# Exploring a nanobody's interface with a metallo-beta-lactamase superfamily protein

The surface this nanobody covers, on a bacterial metallo-beta-lactamase superfamily protein, consists of loops rich in histidine and acidic residues, along with helices that carry aromatic and aliphatic side chains. All structures and binding effects here come from a computer model's assessment of the interface, not from measurement.

Target sequence: MIILQYGHTKTYFINGLLIDTDYAGTINQFFKCIKENNININDIKYILATHYHPDHIGIVPELMKLGIKLIVIDIQKDYIHFSDNIYKKDKLPFEPIDESKIIILPINKGREFFKSLNIDGEIISTTSHSNDSITIIFDNGDCIIGDIEPESYIDIYKGNNKLKEDWDKINSYNPKKIYYSHH

Starting nanobody: QVQLVESGGGLVQAGGSLRLSCAASESTFFVKYIGWFRQAPGPEREFVATIDWWEGNTYYRNSVKGRFTISRDNAKNTVYLQMNNMKPEDTAVYYCAAKGPSRRLIDPDADYWGQGTQVTVSS

Computed backbone of the complex, before any changes:
């Protein structure tokens, strides 16, 4: 697994799968980053977003125009346009994701999909950060959690039960290394 | 760059109310969290309240929950802190703070800070 950082978001590449992007406007920094990591653009087959906030999907429309296929987990289906109004308000050039070119994947089919890429892992829902947030659990104990907040935040304020539920799920896999997007 | 300007500070009697405003610059693109910290003499800045600008969620220090309300006006790029049932221990300089998409803004690690506004609660 290769860590790609060309802006504000740590993103990941494994066996033709790109996990997250950065903001819109970072496509040239992305091309430089993949070149520096000896990744050919034609080796990138799929994109999977941990969630559909602006800093995780900003170059997805541009990458889809290059023939890279967007995998949308079934719980994310209603959120693929979440960032459109945020980008529009800030007057940044961002084209909405083309729904005619997406692949919907049921979350319980994550392991089967990963197996087709020679990836041993699965996908779980971890919705404390956003309703469309997912965590990728690799069988080697690596976990990509997107923007799920640290376990220490469970006790900071009353009613943080969703964060506890997410960490209970993650910990049930006996993780060895946690990958945050901004740490 | 994000600029933050506080207003609404002043003197209030115990049990009284005060409303703070934080006007953010037009460009809030890199800002996910806007919130309030306060500093009394000696200790570090302490978390008061934060709003998630994208999702709309709010978070409060336990000692102010139920008394203080953070809210936003997206059209004005302004965040408000309504402080009710104020106590002498609420006396501090109140700072508006803003942070990009990382951890919630509950530690004093903000990317942008206002100049501060004095709030004094008399007994």

Numbering runs sequentially along each chain, without an antibody scheme. At the start, CDR1 residue F29 lies against target Y23, Y87, D90 and L92. In CDR2, W54 and E55 meet target H53, while CDR3 reaches target E149, Y153 and H182. Each design is compared with its parent, the best design so far.

## R104P

What happens when proline replaces the CDR3 arginine at 104?

Prediction: Computed binding is about the same, and the parent stays. The salt bridge and backbone hydrogen bond to target E149 disappear, but proline rests against target E149 and Y153. New hydrogen bonds, including one from binder Y59 to target E149, may compensate.

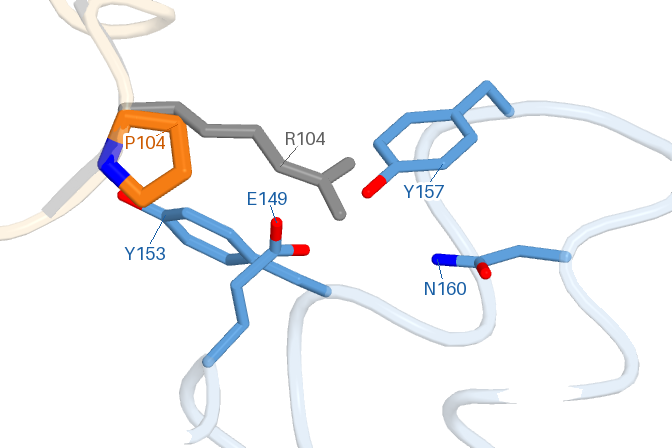
R104P beside target E149, Y153, Y157 and N160, with the old side chain gray, the new one orange and target residues blue. Throughout, dashed lines are the polar contacts of just the one model drawn; the discussion ignores those that don't recur across predictions.

## F29Y/Y59W

How do tyrosine at 29 in CDR1 and tryptophan at 59 in CDR2 fare?

Prediction: The pair underperforms in silico and is dropped. Y29 keeps target Y23 and L92 but loses Y87 and D90, and binder P101 loses its backbone hydrogen bond to target H182. Position 59 makes no lasting contact in either form. The added hydroxyl at 29 may suit its largely hydrophobic patch poorly, though neither replacement is tested alone.

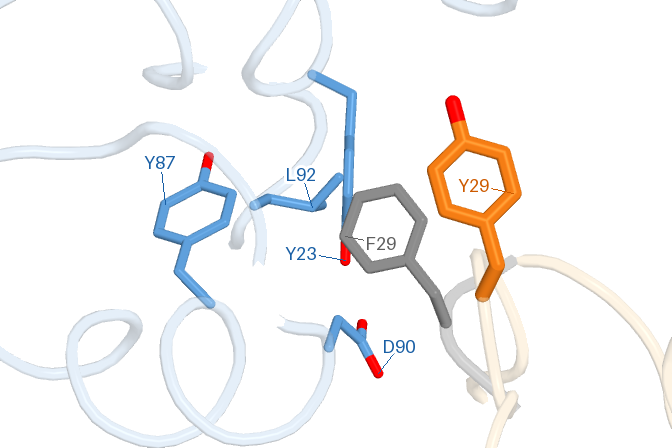
F29Y with target Y23, Y87, D90 and L92.

## F29M

What does a flexible methionine do at binder position 29?

Prediction: Modelled binding is essentially unchanged, so phenylalanine remains. Methionine preserves the ring's contacts, keeps the backbone hydrogen bond to target D90 and also reaches target I86. This patch apparently does not require an aromatic partner.

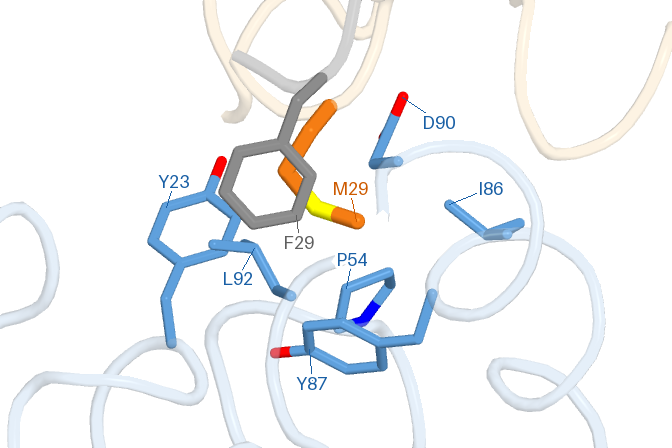
F29M among target Y23, I86, Y87, D90 and L92.

## E55D/S102T/I106D

What follows from a shorter acid in CDR2, plus threonine and aspartate in CDR3?

Prediction: The combination is predicted to impair binding and is not kept. In the parent, binder E55 hydrogen-bonds to target H53, binder S102 touches target H182, and binder I106 lies against target Y153 and I156. The new design cannot be placed reliably, so reduced reach at 55 and a charge on a hydrophobic surface at 106 are only possible causes.

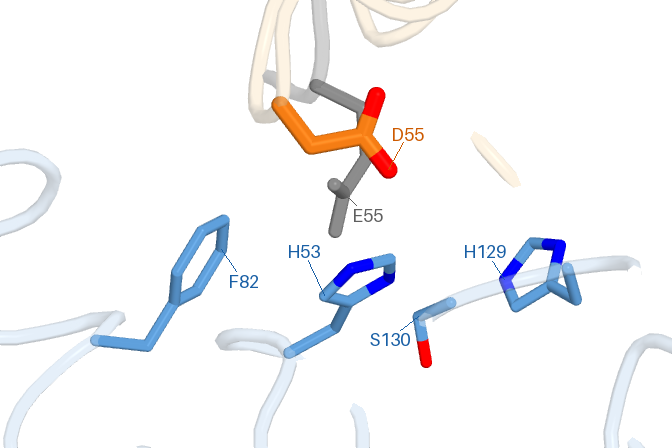
E55D near target H53, F82, H129 and S130.

## S102Y

How does the interface respond to tyrosine in place of this small CDR3 serine?

Prediction: This design is a far better predicted binder and becomes the parent. Serine touches only target H182, whereas tyrosine spans target H8 and H182. Binder N62 also engages target I156, Y157 and K158, although some contacts elsewhere lapse. The broad ring probably fills space beside the histidines that serine leaves empty.

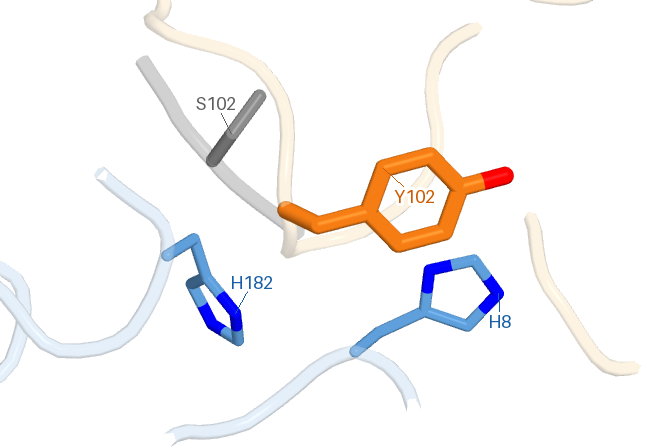
S102Y with target H8 and H182.

## E55R/Y102P

What if the charge at binder position 55 is reversed and 102 becomes proline?

Prediction: The pair is computed to be strongly unfavorable, leaving the parent in place. No dependable pose emerges. Proline removes the ring that meets target H8 and H182, and arginine replaces the acid that hydrogen-bonds to target H53. Either could be responsible.

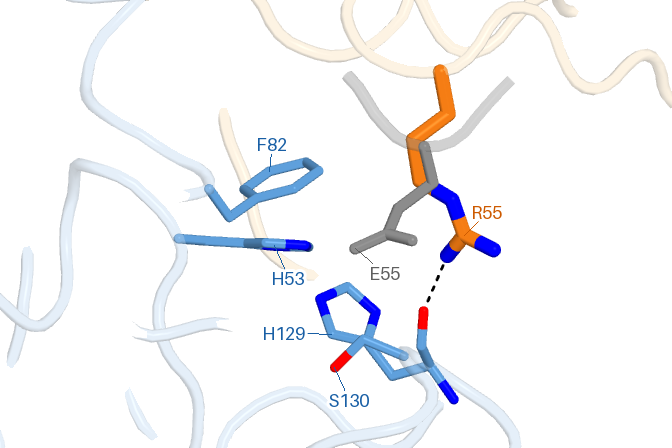
E55R near target H53, F82, H129 and S130.

## K32Y

What is the effect of exchanging this CDR1 lysine for tyrosine?

Prediction: The design underperforms badly in silico and is discarded. Lysine only grazes target H53 and H129, yet with tyrosine the model finds no convincing arrangement. There may be too little room here for a rigid ring.

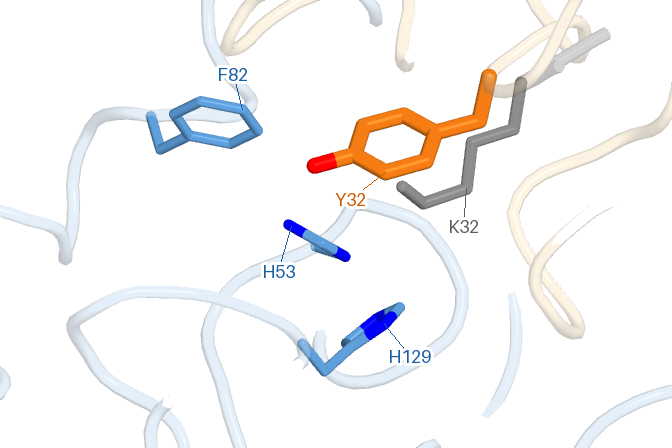
K32Y beside target H53, F82 and H129.

## R104S

How does a small polar residue fare at 104 in CDR3?

Prediction: Serine gives a poorer predicted binder, so arginine stays. In this parent, R104 lies along target P150, Y153 and H183, and serine trades that packing for a hydrogen bond to target E149. Since proline is tolerated in the starting design, lost packing seems a likelier cause than lost charge.

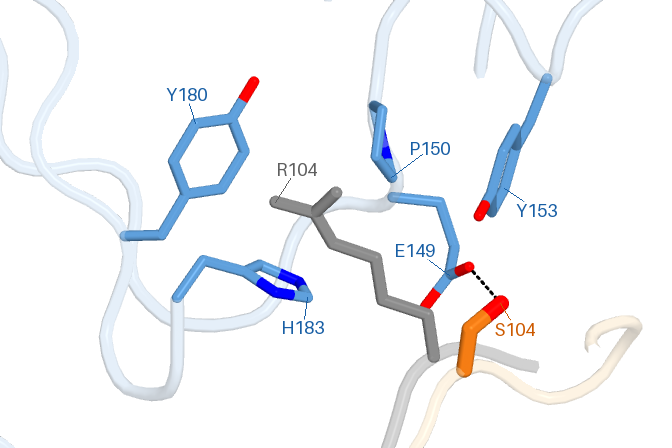
R104S with target E149, P150, Y153 and H183.

## F29I/V31I/D107T

What comes of two isoleucines in CDR1 and a threonine in CDR3?

Prediction: Together they outperform the parent in silico, and all are carried forward. I29 keeps target Y87, D90 and L92, adds Y23, P54 and I86, and forms a backbone hydrogen bond to D90. Binder position 31 stays off the target. T107 exchanges a hydrogen bond to target Y153 for packing against I156. A snugger fit at 29 is plausible, but its share cannot be separated.

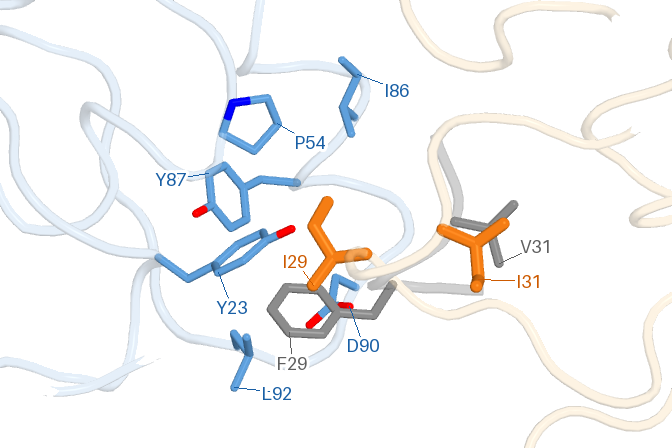
F29I/V31I with target Y23, P54, I86, Y87, D90 and L92.

## I106L/D109L

What changes with leucine at both of these CDR3 positions?

Prediction: The replacements are computed to be roughly neutral, and the parent is retained. Leucine at 106 meets target I156 and Y157 just as isoleucine does, while L109 loses a marginal contact with target Y153. Such similar packing is consistent with the outcome.

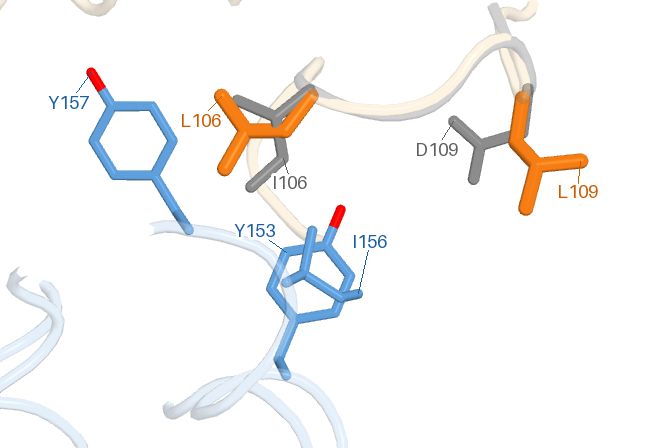
I106L/D109L near target Y153, I156 and Y157.

## P101M/R104E

How does CDR3 respond to methionine at 101 and glutamate at 104?

Prediction: This is a much poorer predicted binder and is set aside. The parent's P101 rests on target D55, and its R104 now forms a salt bridge with target E149 and a hydrogen bond with N160. The new pose is uncertain, but repulsion from target E149 and loss of proline's rigidity could both contribute.

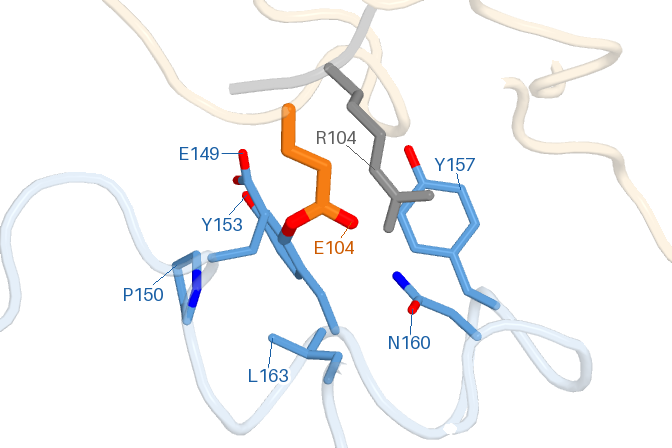
R104E among target E149, Y153, Y157 and N160.

## I29F/F30R/E55S

What happens when binder position 29 returns to phenylalanine, with arginine at 30 and serine at 55?

Prediction: The set is predicted to impair binding severely, and the parent stands. F29 loses target P54, I86 and Y87. R30 merely brushes target Y23, where phenylalanine lies against both H8 and Y23, and S55 lets go of target H53 and F82. Thinner contact across both CDR1 and CDR2 may explain the size of the drop.

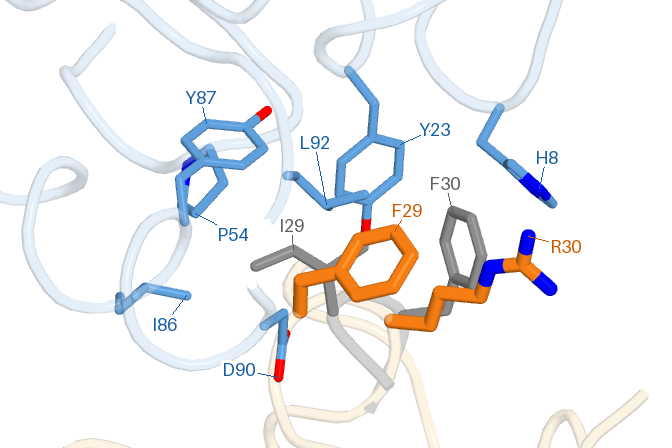
I29F/F30R with target H8, Y23, P54, I86 and Y87.

## K32Q/I34M

What do glutamine at 32 and methionine at 34 do in CDR1?

Prediction: They are predicted to improve binding, making this design the parent. Their own contacts do not explain why: Q32 skims target H53 and H129 as lysine does, and position 34 stays off the target. The effect may be indirect, since binder P101 gains target H182 and binder Y102 gains target D147 and I148.

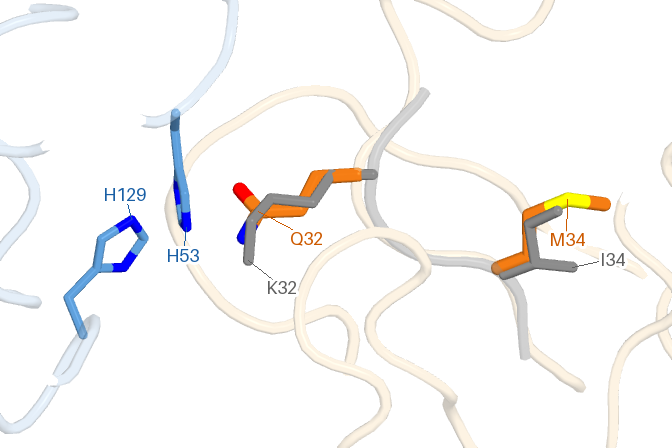
K32Q/I34M near target H53 and H129.

## S27N/R104K

How do two conservative replacements, in CDR1 and CDR3, compare with the parent?

Prediction: They are computed to be unfavorable and are not adopted. N27 loses serine's hydrogen bond to target D90. K104 keeps the salt bridge to target E149 but lacks arginine's hydrogen bond to target N160. Framework hydrogen bonds to target K89 and Y157 also vanish, so the cost may be spread across several sites.

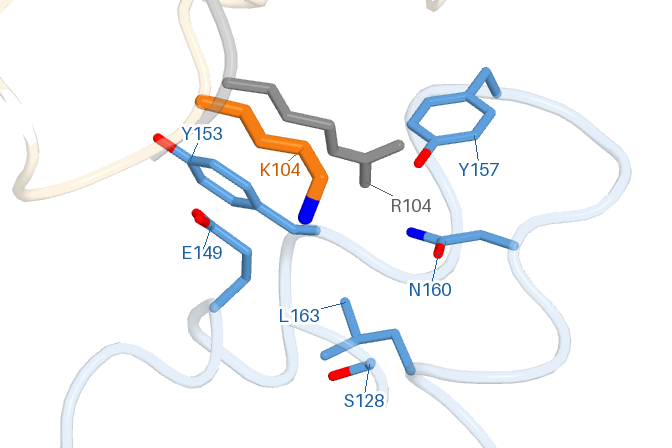
R104K with target E149, Y153, Y157 and N160.

## W54Y/Y59M

What results from tyrosine at 54 and methionine at 59 in CDR2?

Prediction: In silico the design underperforms by a wide margin, so the parent remains. Y54 gains a hydrogen bond to target Y23 but loses target D55. M59 still touches target Y157, although binder Y60 loses its backbone hydrogen bond there. Tryptophan's larger face may matter, but these modest shifts do not fully explain so large a fall.

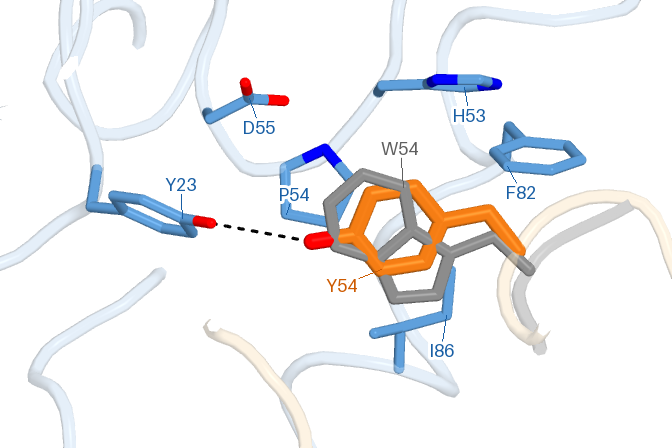
W54Y among target Y23, H53, P54, D55, F82 and I86.

## P101T

What if threonine takes the place of this CDR3 proline?

Prediction: The result is a poorer predicted binder, and proline is kept. Threonine adds a hydrogen bond to target D55 but loses target H182, while neighboring binder Y102 loses target I148. Proline may hold the loop in a shape that seats the tyrosine.

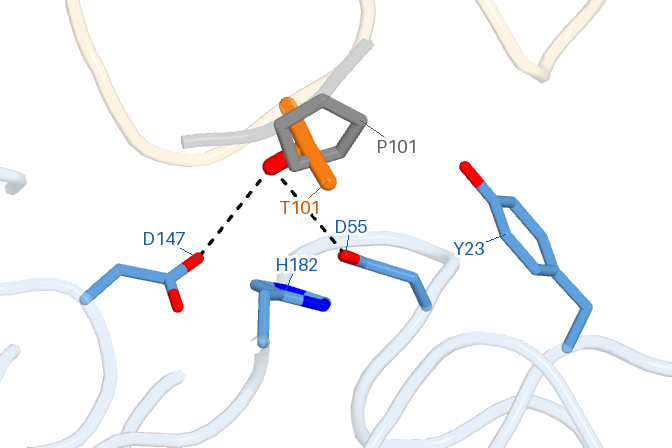
P101T beside target Y23, D55, D147 and H182.

## K99H/Y102R/R104Y

How does CDR3 fare with histidine at 99 and the residues at 102 and 104 swapped?

Prediction: The replacements are predicted to impair binding and are not retained. Y102 contacts target D147 through P150, H182 and H183, of which arginine keeps only H182. Y104 lies against target E149, Y153 and Y157 but gives up the salt bridge and the N160 hydrogen bond. H99 loses a faint contact with target Y153. Lost packing at 102 is a likely contributor.

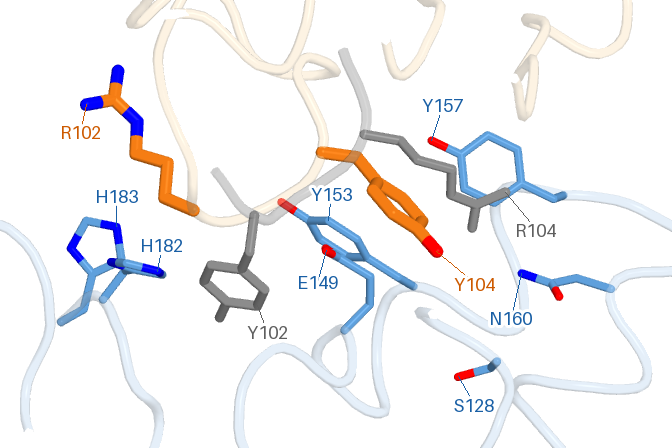
Y102R/R104Y with target E149, Y153, Y157, N160, H182 and H183.

## The final design: F29I/V31I/K32Q/I34M/S102Y/D107T

The best design combines S102Y, F29I/V31I/D107T and K32Q/I34M. It is a far better predicted binder than the start, and its interface is modelled with confidence.

Final sequence: QVQLVESGGGLVQAGGSLRLSCAASESTIFIQYMGWFRQAPGPEREFVATIDWWEGNTYYRNSVKGRFTISRDNAKNTVYLQMNNMKPEDTAVYYCAAKGPYRRLITPDADYWGQGTQVTVSS

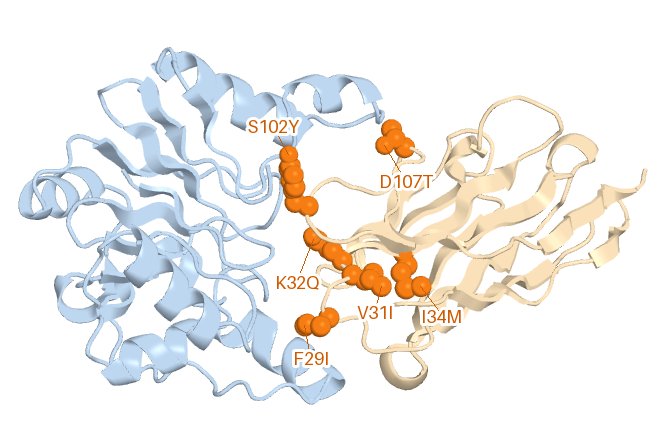
The whole final complex, with the target pale blue, the binder pale orange and side chains that differ from the start as orange spheres.

## What does this target want from a binder?

The predictions most clearly favor tyrosine at binder position 102, which in the final design lies against target D147 through P150, H182 and H183. Beside it they favor proline at 101 and a residue that packs well at 104. Arginine there also pairs with target E149, though proline matches it in the starting design. Isoleucine or leucine at 106 covers target I156 and Y157.

Elsewhere the evidence comes mostly from combined replacements. It favors a hydrophobic residue such as isoleucine at 29 for the patch around target Y87, phenylalanine at 30 for target H8 and Y23, and tryptophan at 54 with glutamate at 55 around target H53.

Single replacements argue against tyrosine at binder position 32, threonine at 101 and serine at 104. Less directly, the predictions disfavor acids at 104 or 106, arginine at 30, and giving up binder W54, E55 or Y102. They also suggest that a new hydrogen bond is a poor trade for established packing on this surface.